# Recognition of a VgrG/Pvc8 family protein by a nanobody

The target is a contractile injection system protein of the VgrG/Pvc8 family from Xenorhabdus, possibly a single domain of it.

Target sequence: MFTLITENLPEQTFAVVDFSLNEPLSSPFRLEATLTCKTPEIDFADVLDKNVAFAVHRNGQVERQITGMVTHFSLQSTGRHRSHYHITIQPPLWRASPDSG

Starting nanobody: QVQLQESGGGLVQAGGSLRLSCVASGRLSSSNIMVWFRQAPGKERKFVAAIFVTTTFYAESVKGRFTISRDNAKNTVHLQMNSLKPEDTAVYYCHSKNPVTGDEYWGKGTQVTVSS

Predicted starting complex, target first:
């Protein structure tokens, strides 16, 4: 199971529907994901340009975590119970170098 | 059912420090998100700091002054508050959320008052 947590809304946990992670050896990573959440409306200012943690859960534990900054955030669809968003995550602005952890 | 209990609040002069603690009454998963919120009188509850595994997040107004930490062995989260200002006066609430199940818990809050 995959989840995403944003800095300004740490209590708002997005479930990851699908994602694509591009980690070229010579370039900063780029993570694209489709997210879903129960909150009917998310203020884009609470997500865009904020730090995030993408987490891989296995057996009730976090197996892997990727941290970065939101560079794109858009609403894809809204239902009565769940909304769908697209998000792009890249290294933080001050840590665009591949030598940072 | 998990219950959260905050402690460490009180009255302090501006420029002073306080250390808040939040102890869980049950076993929380180490993957739970632990969050501090605060609410000043007549204001909305606002995010202060969070810790997820080892990743920390801070509201801009507290960066460089506050430090969140987590002791999984003691089921405890701390908020070290330095260089306190009168605008930090609020009730501070501990919050926990399981990112997989969506289960969430709130503490009852602890008052922090910073006098000028």
């Amino acid at each position: 199971m995959f989840t995403l947590i944003t800095e300004n809304l740490p209590e708002q946990t997005f479930a990851v529907v699908d994602f694509s992670l591009n980690e070229p050896l010579s370039s900063p990573f780029r993570l694209e994901a489709t997210l879903t959440c129960k909150t009917p409306e998310i203020d884009f200012a609470d997500v865009l340009d904020k730090n995030v943690a993408f987490a891989v859960h296995r057996n009730g534990q976090v197996e892997r975590q990727i941290t970065g900054m939101v560079t794109h955030f858009s609403l894809q669809s809204t239902g009565r119970h769940r909304s769908h968003y697209h998000i792009t995550i890249q290294p933080p602005l001050w840590r665009a170098s591949p030598d940072s952890g | 059912q998990v219950q959260l209990q905050e402690s460490g609040g009180g009255l302090v002069q501006a420029g002073g420090s306080l250390r808040l603690s939040c102890v869980a009454s049950g076993r929380l998963s180490s993957s739970n998100i632990m969050v501090w919120f605060r609410q000043a009188p007549g204001k909305e509850r606002k995010f202060v700091a969070a810790i997820f595994v080892t990743t920390t997040f801070y509201a801009e107004s507290v960066k460089g002054r506050f430090t969140i930490s987590r002791d999984n062995a003691k089921n405890t989260v701390h908020l070290q508050m330095n260089s306190l200002k009168p605008e930090d006066t609020a009730v501070y609430y501990c919050h926990s959320k399981n990112p997989v199940t969506g289960d969430e818990y709130w503490g009852k809050g602890t008052q922090v008052t910073v006098s000028s």

The site combines β-strands with adjoining loops. The strands present nonpolar Ile5, Ala53, Ala55 and Val62 among polar His57, Gln65 and Thr67, while the loops carry acidic Glu7 and Glu11. The starting nanobody meets this surface with its binding loops (CDR1, CDR2 and CDR3) and part of its framework. Numbering is sequential along each chain and follows no antibody scheme.

All structures here are computer models, and binding effects are predicted by scoring their interfaces, not measured. Each candidate makes its substitutions in the running best nanobody.

## 1. Val35Ile and Lys97Arg

Val35 in CDR1 rests against target Pro10, and Lys97 in CDR3 hydrogen-bonds to the backbone of target Glu11. The predicted effect is positive, and both substitutions are carried forward.

Arg97 lies against target Glu11 and Gln12, forming a salt bridge with the former and a hydrogen bond with the latter, while Ile35 only grazes Glu11. Elsewhere, binder Ser30 engages target Gln61 and Val62, binder Phe37 leaves Glu11, and binder Phe47 and Ala50 leave Pro10. Arginine's broad, charged tip plausibly suits this acidic loop, but neither substitution is tested alone.

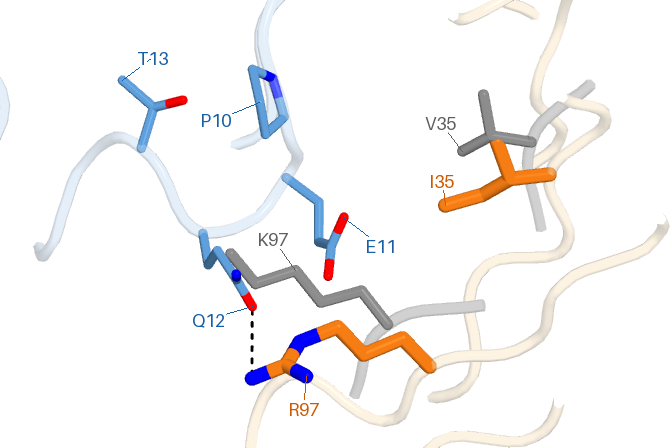
Lys97Arg and Val35Ile near target Pro10, Glu11 and Gln12, with old side chains gray, new ones orange and target residues blue. Here and below, any dashes link polar atoms that lie close in one sampled model; a bond that most other predictions lack is treated as absent in the text.

## 2. Ser30Thr and Ser31Lys

In CDR1, Ser30 hydrogen-bonds to target Gln61 and the Val62 backbone, and Ser31 to target His57 and the Gly60 backbone. The candidate scores far below the running best and has no reliable binding pose. Lysine may be too long for serine's close-range bonds, though the pair leaves the cause open.

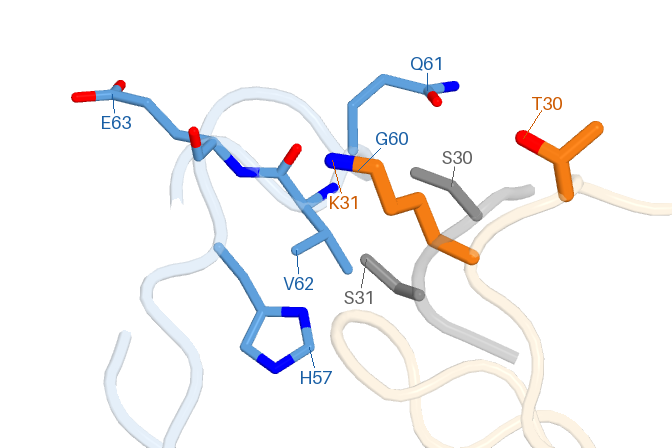
Ser30Thr and Ser31Lys laid onto the earlier pose, near target His57, Gly60, Gln61 and Val62.

## 3. Ser29Arg and Pro99Asp

Ser29 in CDR1 bonds to the backbone of target Gly60, and Pro99 in CDR3 leans on target Thr3. The predicted effect is strongly negative, and the nanobody's placement is uncertain. Arginine may crowd the loop, or aspartate may be repelled by target Glu11.

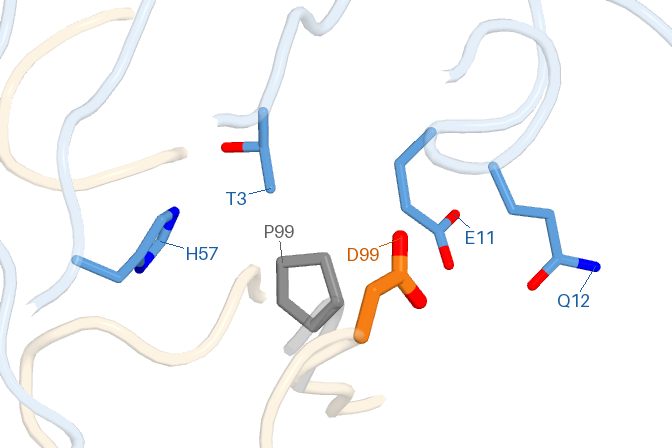
Pro99Asp overlaid on the earlier pose, with target Thr3, Glu11, Gln12 and His57.

## 4. Ser31Gln and Arg97His

Ser31 bonds to target His57 and Gly60, while Arg97 pairs with target Glu11. This candidate scores far below the running best, without a dependable pose. Histidine, shorter and mostly neutral, probably cannot keep the salt bridge, and glutamine may overreach serine's partners.

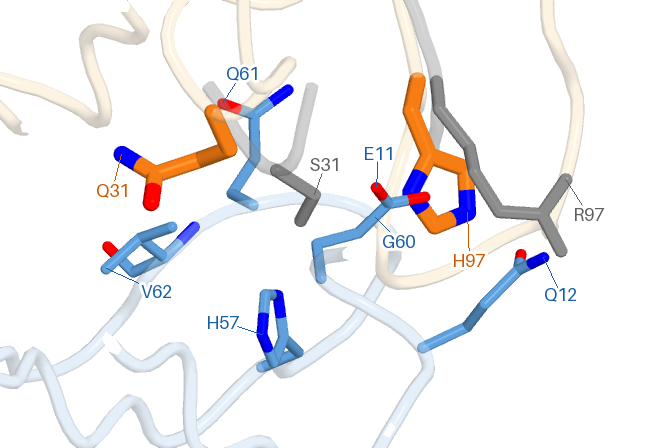
Ser31Gln and Arg97His on the earlier pose, with target Glu11, Gln12, His57 and Gly60.

## 5. Ser31Ile and Ile35Val

The serine facing target His57 and Gly60 becomes isoleucine, and Ile35, which skims target Glu11, reverts to valine. A large negative effect is predicted, with no settled pose. Since the starting design accommodates Val35, losing the serine hydroxyl is the likelier cause.

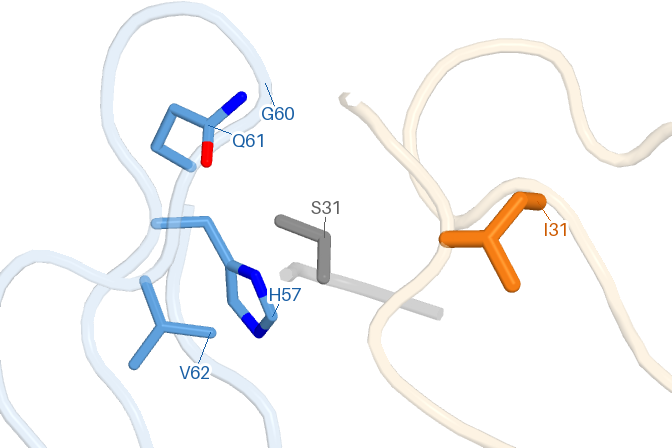
Ser31Ile superimposed on the earlier pose, beside target His57 and Gly60.

## 6. Ser30Asn and Phe52Ser

Ser30 bonds to target Gln61 and Val62, and Phe52 in CDR2 covers target Ile5, Ala55, His57, Val62 and Gln65. The pair scores far below the running best, and its contacts cannot be assigned. Removing the ring presumably uncovers the nonpolar patch, although asparagine may also fit poorly.

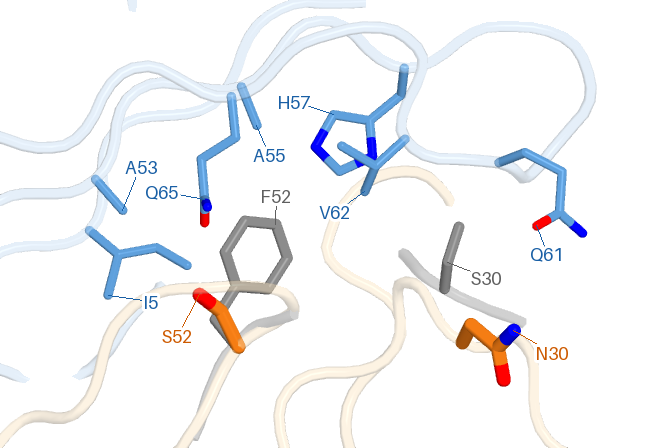
Phe52Ser and Ser30Asn on the earlier pose, with target Ile5, Ala55, Gln61 and Val62.

## 7. Ser31Ala and Val100Glu

Ser31 bonds to target His57 and Gly60, and Val100 in CDR3 sits against target Met1 and His57. The predicted effect is strongly negative, and no trustworthy pose emerges. Alanine lacks a hydroxyl, and glutamate puts charge into a packing contact. Either could be responsible.

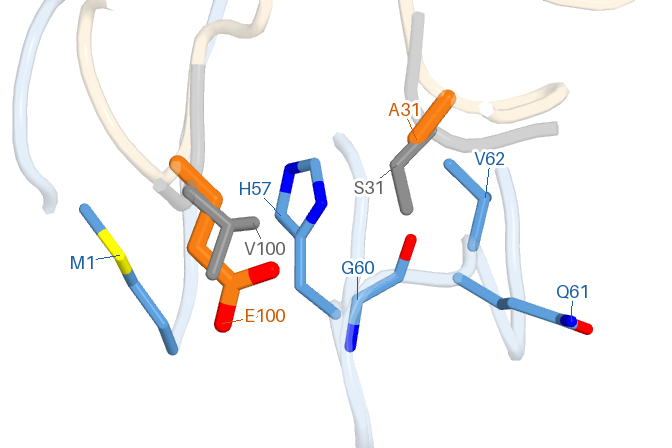
Ser31Ala and Val100Glu with target Met1, His57 and Gly60.

## 8. Pro99Gln

Pro99 in CDR3 touches target Thr3. With glutamine there, the candidate scores above the running best and replaces it.

Gln99 reaches target Ile5 and Glu11 and hydrogen-bonds to the Glu11 backbone. Its longer reach apparently outweighs the loss of binder Phe52's contact with target Gln65 and of a salt bridge between binder Glu60 and target Lys50.

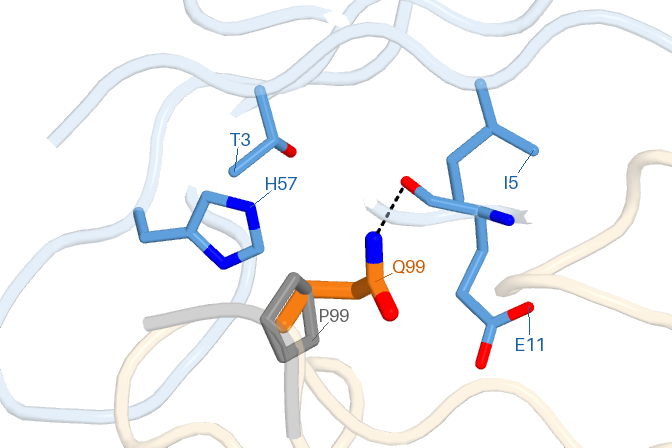
Pro99Gln among target Thr3, Ile5, Glu11 and His57.

## 9. Ser31Tyr and Ile33Thr

Ser31 bonds to target His57 and Gly60, while Ile33, also in CDR1, contacts target Ile5 and Glu11. The candidate scores far below the running best and cannot be placed reliably. Tyrosine may be too bulky, and threonine offers Ile5 less nonpolar surface.

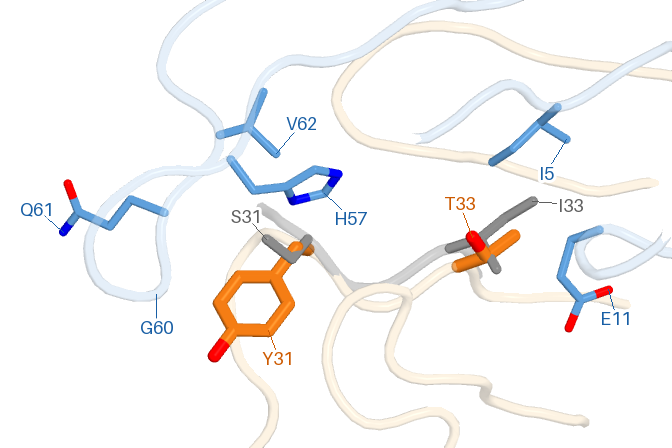
Ser31Tyr and Ile33Thr with target Ile5, Glu11, His57 and Gly60.

## 10. Ser31Gly and Thr54Ser

Ser31 hydrogen-bonds to target His57 and Gly60, and Thr54 in CDR2 to target Gln65. The predicted effect is negative.

Both new residues merely brush those partners. Binder Gln99 also loses its bond to target Glu11, although the backbone of binder Thr56 gains one to target Asn51. The lost hydrogen bonds probably explain the decline, with each substitution's share unknown.

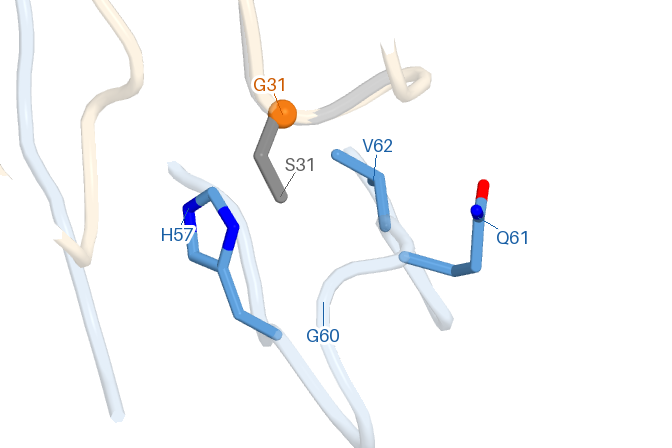
Ser31Gly beside target His57, Gly60 and Val62.

## 11. Ser30Thr

Ser30 bonds to target Gln61 through its backbone and side chain, bonds to the Val62 backbone and rests against Val62. The predicted effect is about neutral, and serine stays.

Thr30 keeps all these contacts, presumably because it keeps the hydroxyl. This tolerance points to Ser31Lys as the likely liability in candidate 2.

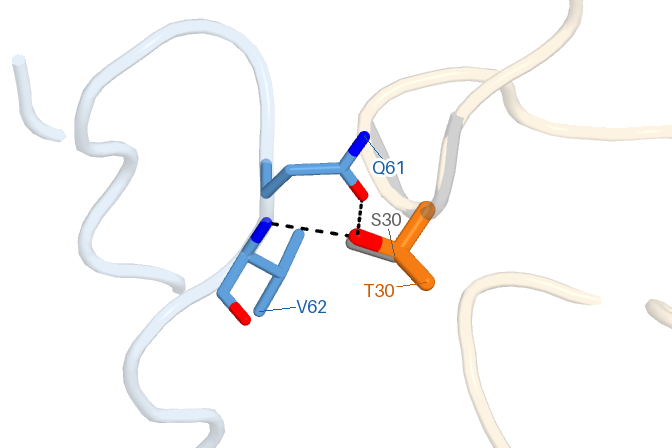
Ser30Thr with target Gln61 and Val62.

## 12. Ser30Leu and Val100Ser

Ser30 engages target Gln61 and Val62, and Val100 lies against target Met1 and His57. This pair scores far below the running best, leaving the pose in doubt. Leucine's side chain cannot hydrogen-bond and serine offers little packing surface, so both sites may suffer.

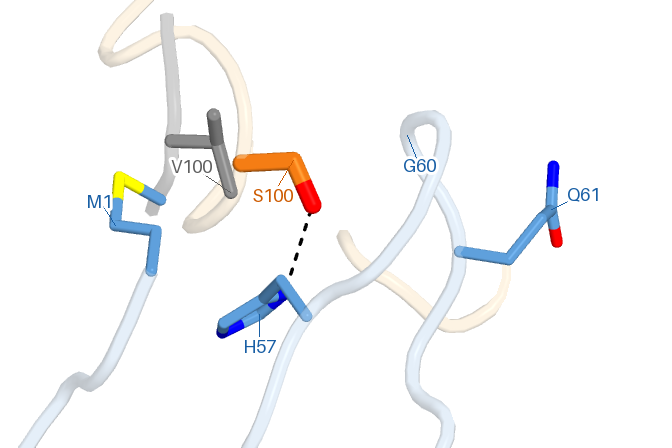
Val100Ser near target Met1 and His57.

## 13. Ser30Ile

Only Ser30, the partner of target Gln61 and Val62, changes here. The predicted effect is strongly negative, with no credible pose. Isoleucine branches like the tolerated threonine, so its missing hydroxyl or extra bulk is a likelier cause than branching.

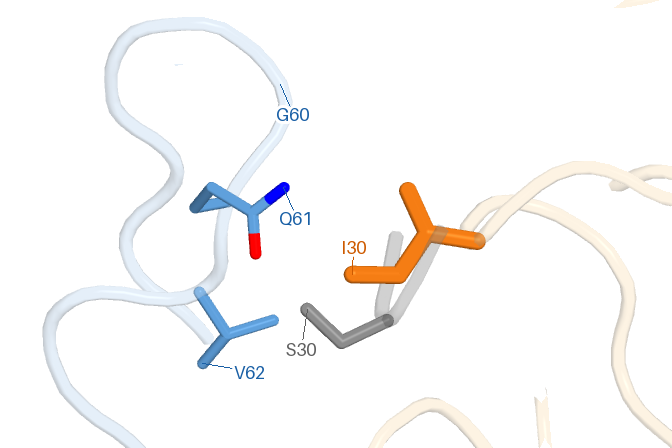
Ser30Ile beside target Gly60, Gln61 and Val62.

## 14. Ile35Leu and Val53Pro

Ile35 has only marginal contact with target Glu11, whereas Val53 in CDR2 presses against target Val62 and Gln65. The candidate scores far below the running best, and its interface is unresolved. Proline restricts the backbone and may distort CDR2, though leucine could contribute.

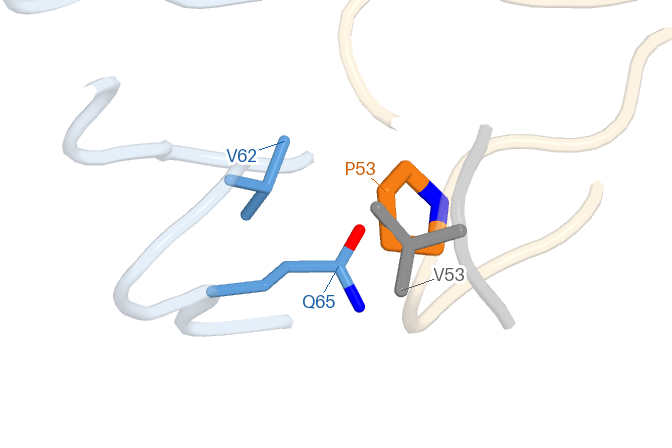
Val53Pro laid onto the earlier pose, with target Val62 and Gln65.

## 15. Tyr58Phe and Gln99Leu

Tyr58 in CDR2 scarcely reaches target Glu7. Gln99 contacts target Ile5 and Glu11 and bonds to the Glu11 backbone. The predicted effect is positive, and both substitutions join the running best.

Leu99 gives up that hydrogen bond but nestles among target Thr3, Ile5, Glu11 and His57, while the Phe58 backbone bonds to target Glu7. Broader packing, a better seated CDR2 or both could explain the gain.

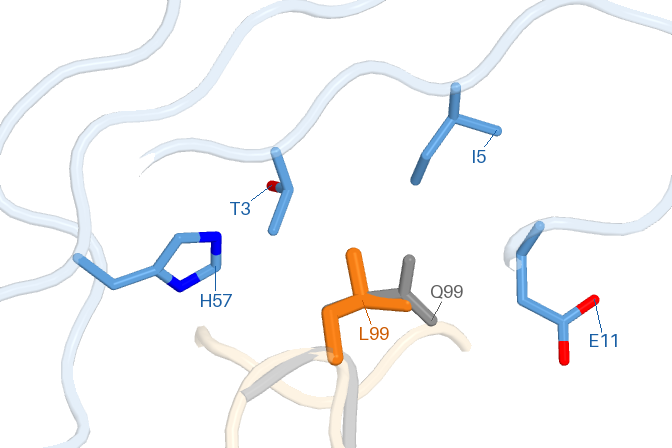
Gln99Leu among target Thr3, Ile5, Glu11 and His57.

## 16. Thr55Asn

Thr55 in CDR2 lies against target Ala53 and Thr67 and hydrogen-bonds to Gln65 and Thr67. The asparagine variant scores far below the running best.

Asn55 keeps only the packing against Thr67. Binder Phe57, Phe58 and Leu99 also lose contacts with target Val52, Glu7 and His57, respectively. Threonine's compact pairing of methyl and hydroxyl seems to suit this mixed surface and help seat the wider interface.

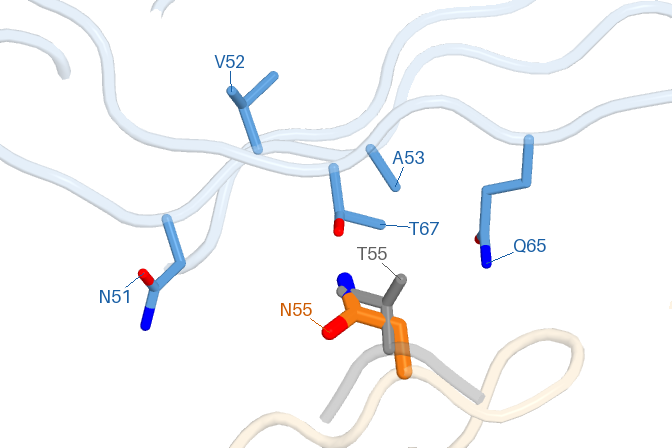
Thr55Asn with target Ala53, Gln65 and Thr67.

## 17. Ser30Val and Phe58Trp

Ser30 bonds to target Gln61 and Val62, and the Phe58 backbone to target Glu7. A large negative effect is predicted, without a convincing pose. Valine resembles threonine but lacks its hydroxyl, which again suggests that group matters, although tryptophan's bulk may share the blame.

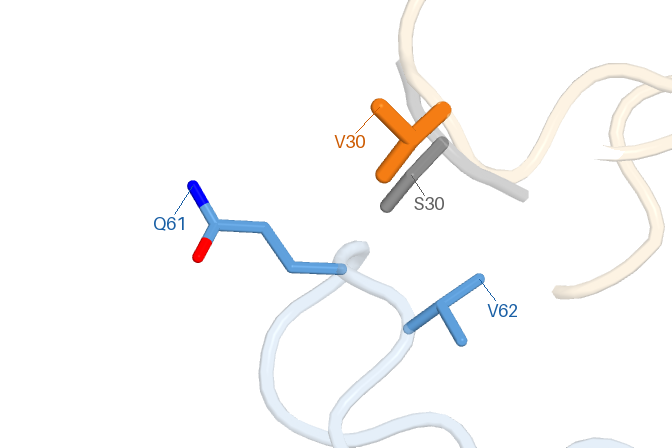
Ser30Val beside target Gln61 and Val62.

## 18. Phe58Asn

Phe58 meets target Glu7 through a backbone hydrogen bond. The candidate scores below the running best.

Asn58 hardly touches Glu7, and binder Phe57 loses target Val52. Because asparagine has the same backbone atoms, the ring probably acts indirectly by positioning this segment. The contacts do not show how.

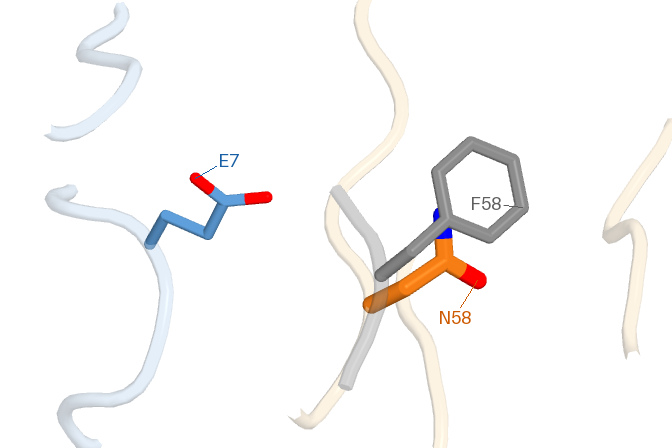
Phe58Asn near target Glu7.

## 19. Ser30Asp and Phe57His

Ser30 bonds to target Gln61 and Val62, while Phe57 in CDR2 spans target Ile5, Thr6, Glu7, Asn51 and Val52. The predicted effect is strongly negative, and the pose is indeterminate. Aspartate cannot donate a hydrogen bond as a hydroxyl does, and the smaller, more polar histidine may cover the surface less well.

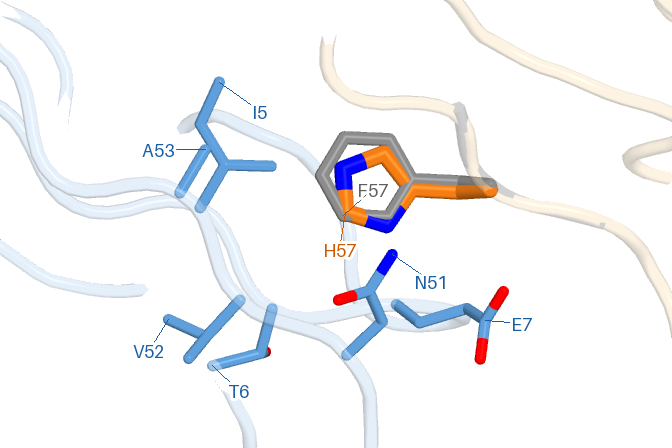
Phe57His overlaid on the earlier pose, with target Ile5, Thr6, Glu7, Asn51 and Val52.

## What the target asks of a binder

The overall best is candidate 15, carrying Val35Ile, Tyr58Phe, Lys97Arg and Pro99Leu, the last reached through glutamine. It scores far above the starting design, and its interface is predicted with moderate confidence.

Final sequence: QVQLQESGGGLVQAGGSLRLSCVASGRLSSSNIMIWFRQAPGKERKFVAAIFVTTTFFAESVKGRFTISRDNAKNTVHLQMNSLKPEDTAVYYCHSRNLVTGDEYWGKGTQVTVSS

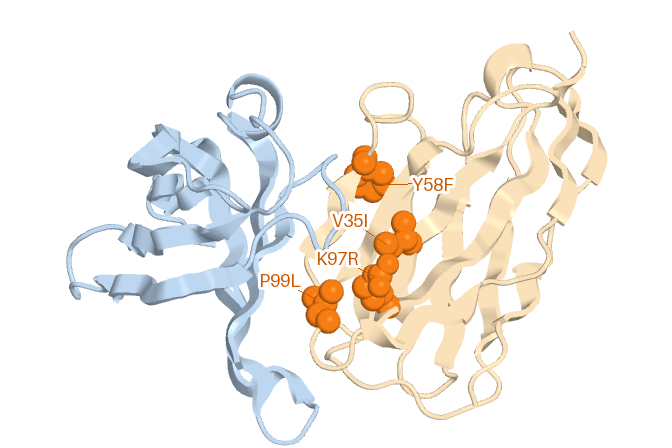
The final complex, with the target pale blue, the binder pale orange and side chains that differ from the start as orange spheres.

The predictions favor a nonpolar center around target Ile5, supplied by binder Ile33, Phe52, Phe57 and Leu99, with Val53 and Val100 extending the packing. At binder position 99, they favor an uncharged side chain long enough to reach Ile5. At position 58, phenylalanine is preferred to asparagine.

Around this center, they favor small hydroxyl side chains. Binder Ser29, Ser30 and Ser31 bond to target His57 and the stretch from Gly60 to Val62, with threonine also acceptable at position 30. Binder Thr54 and Thr55 serve target Gln65 and Thr67. Positive side chains complement the acidic loop residues, binder Lys63 pairing with target Glu7 and binder Arg97 with target Glu11.

The clearest substitutions to avoid, each tested alone, are Ser30Ile, Thr55Asn and Phe58Asn. Paired substitutions argue less directly against replacing Ser31 or Arg97, making Phe52 or Phe57 smaller and more polar, placing proline at position 53, or putting acidic side chains at positions 99 and 100.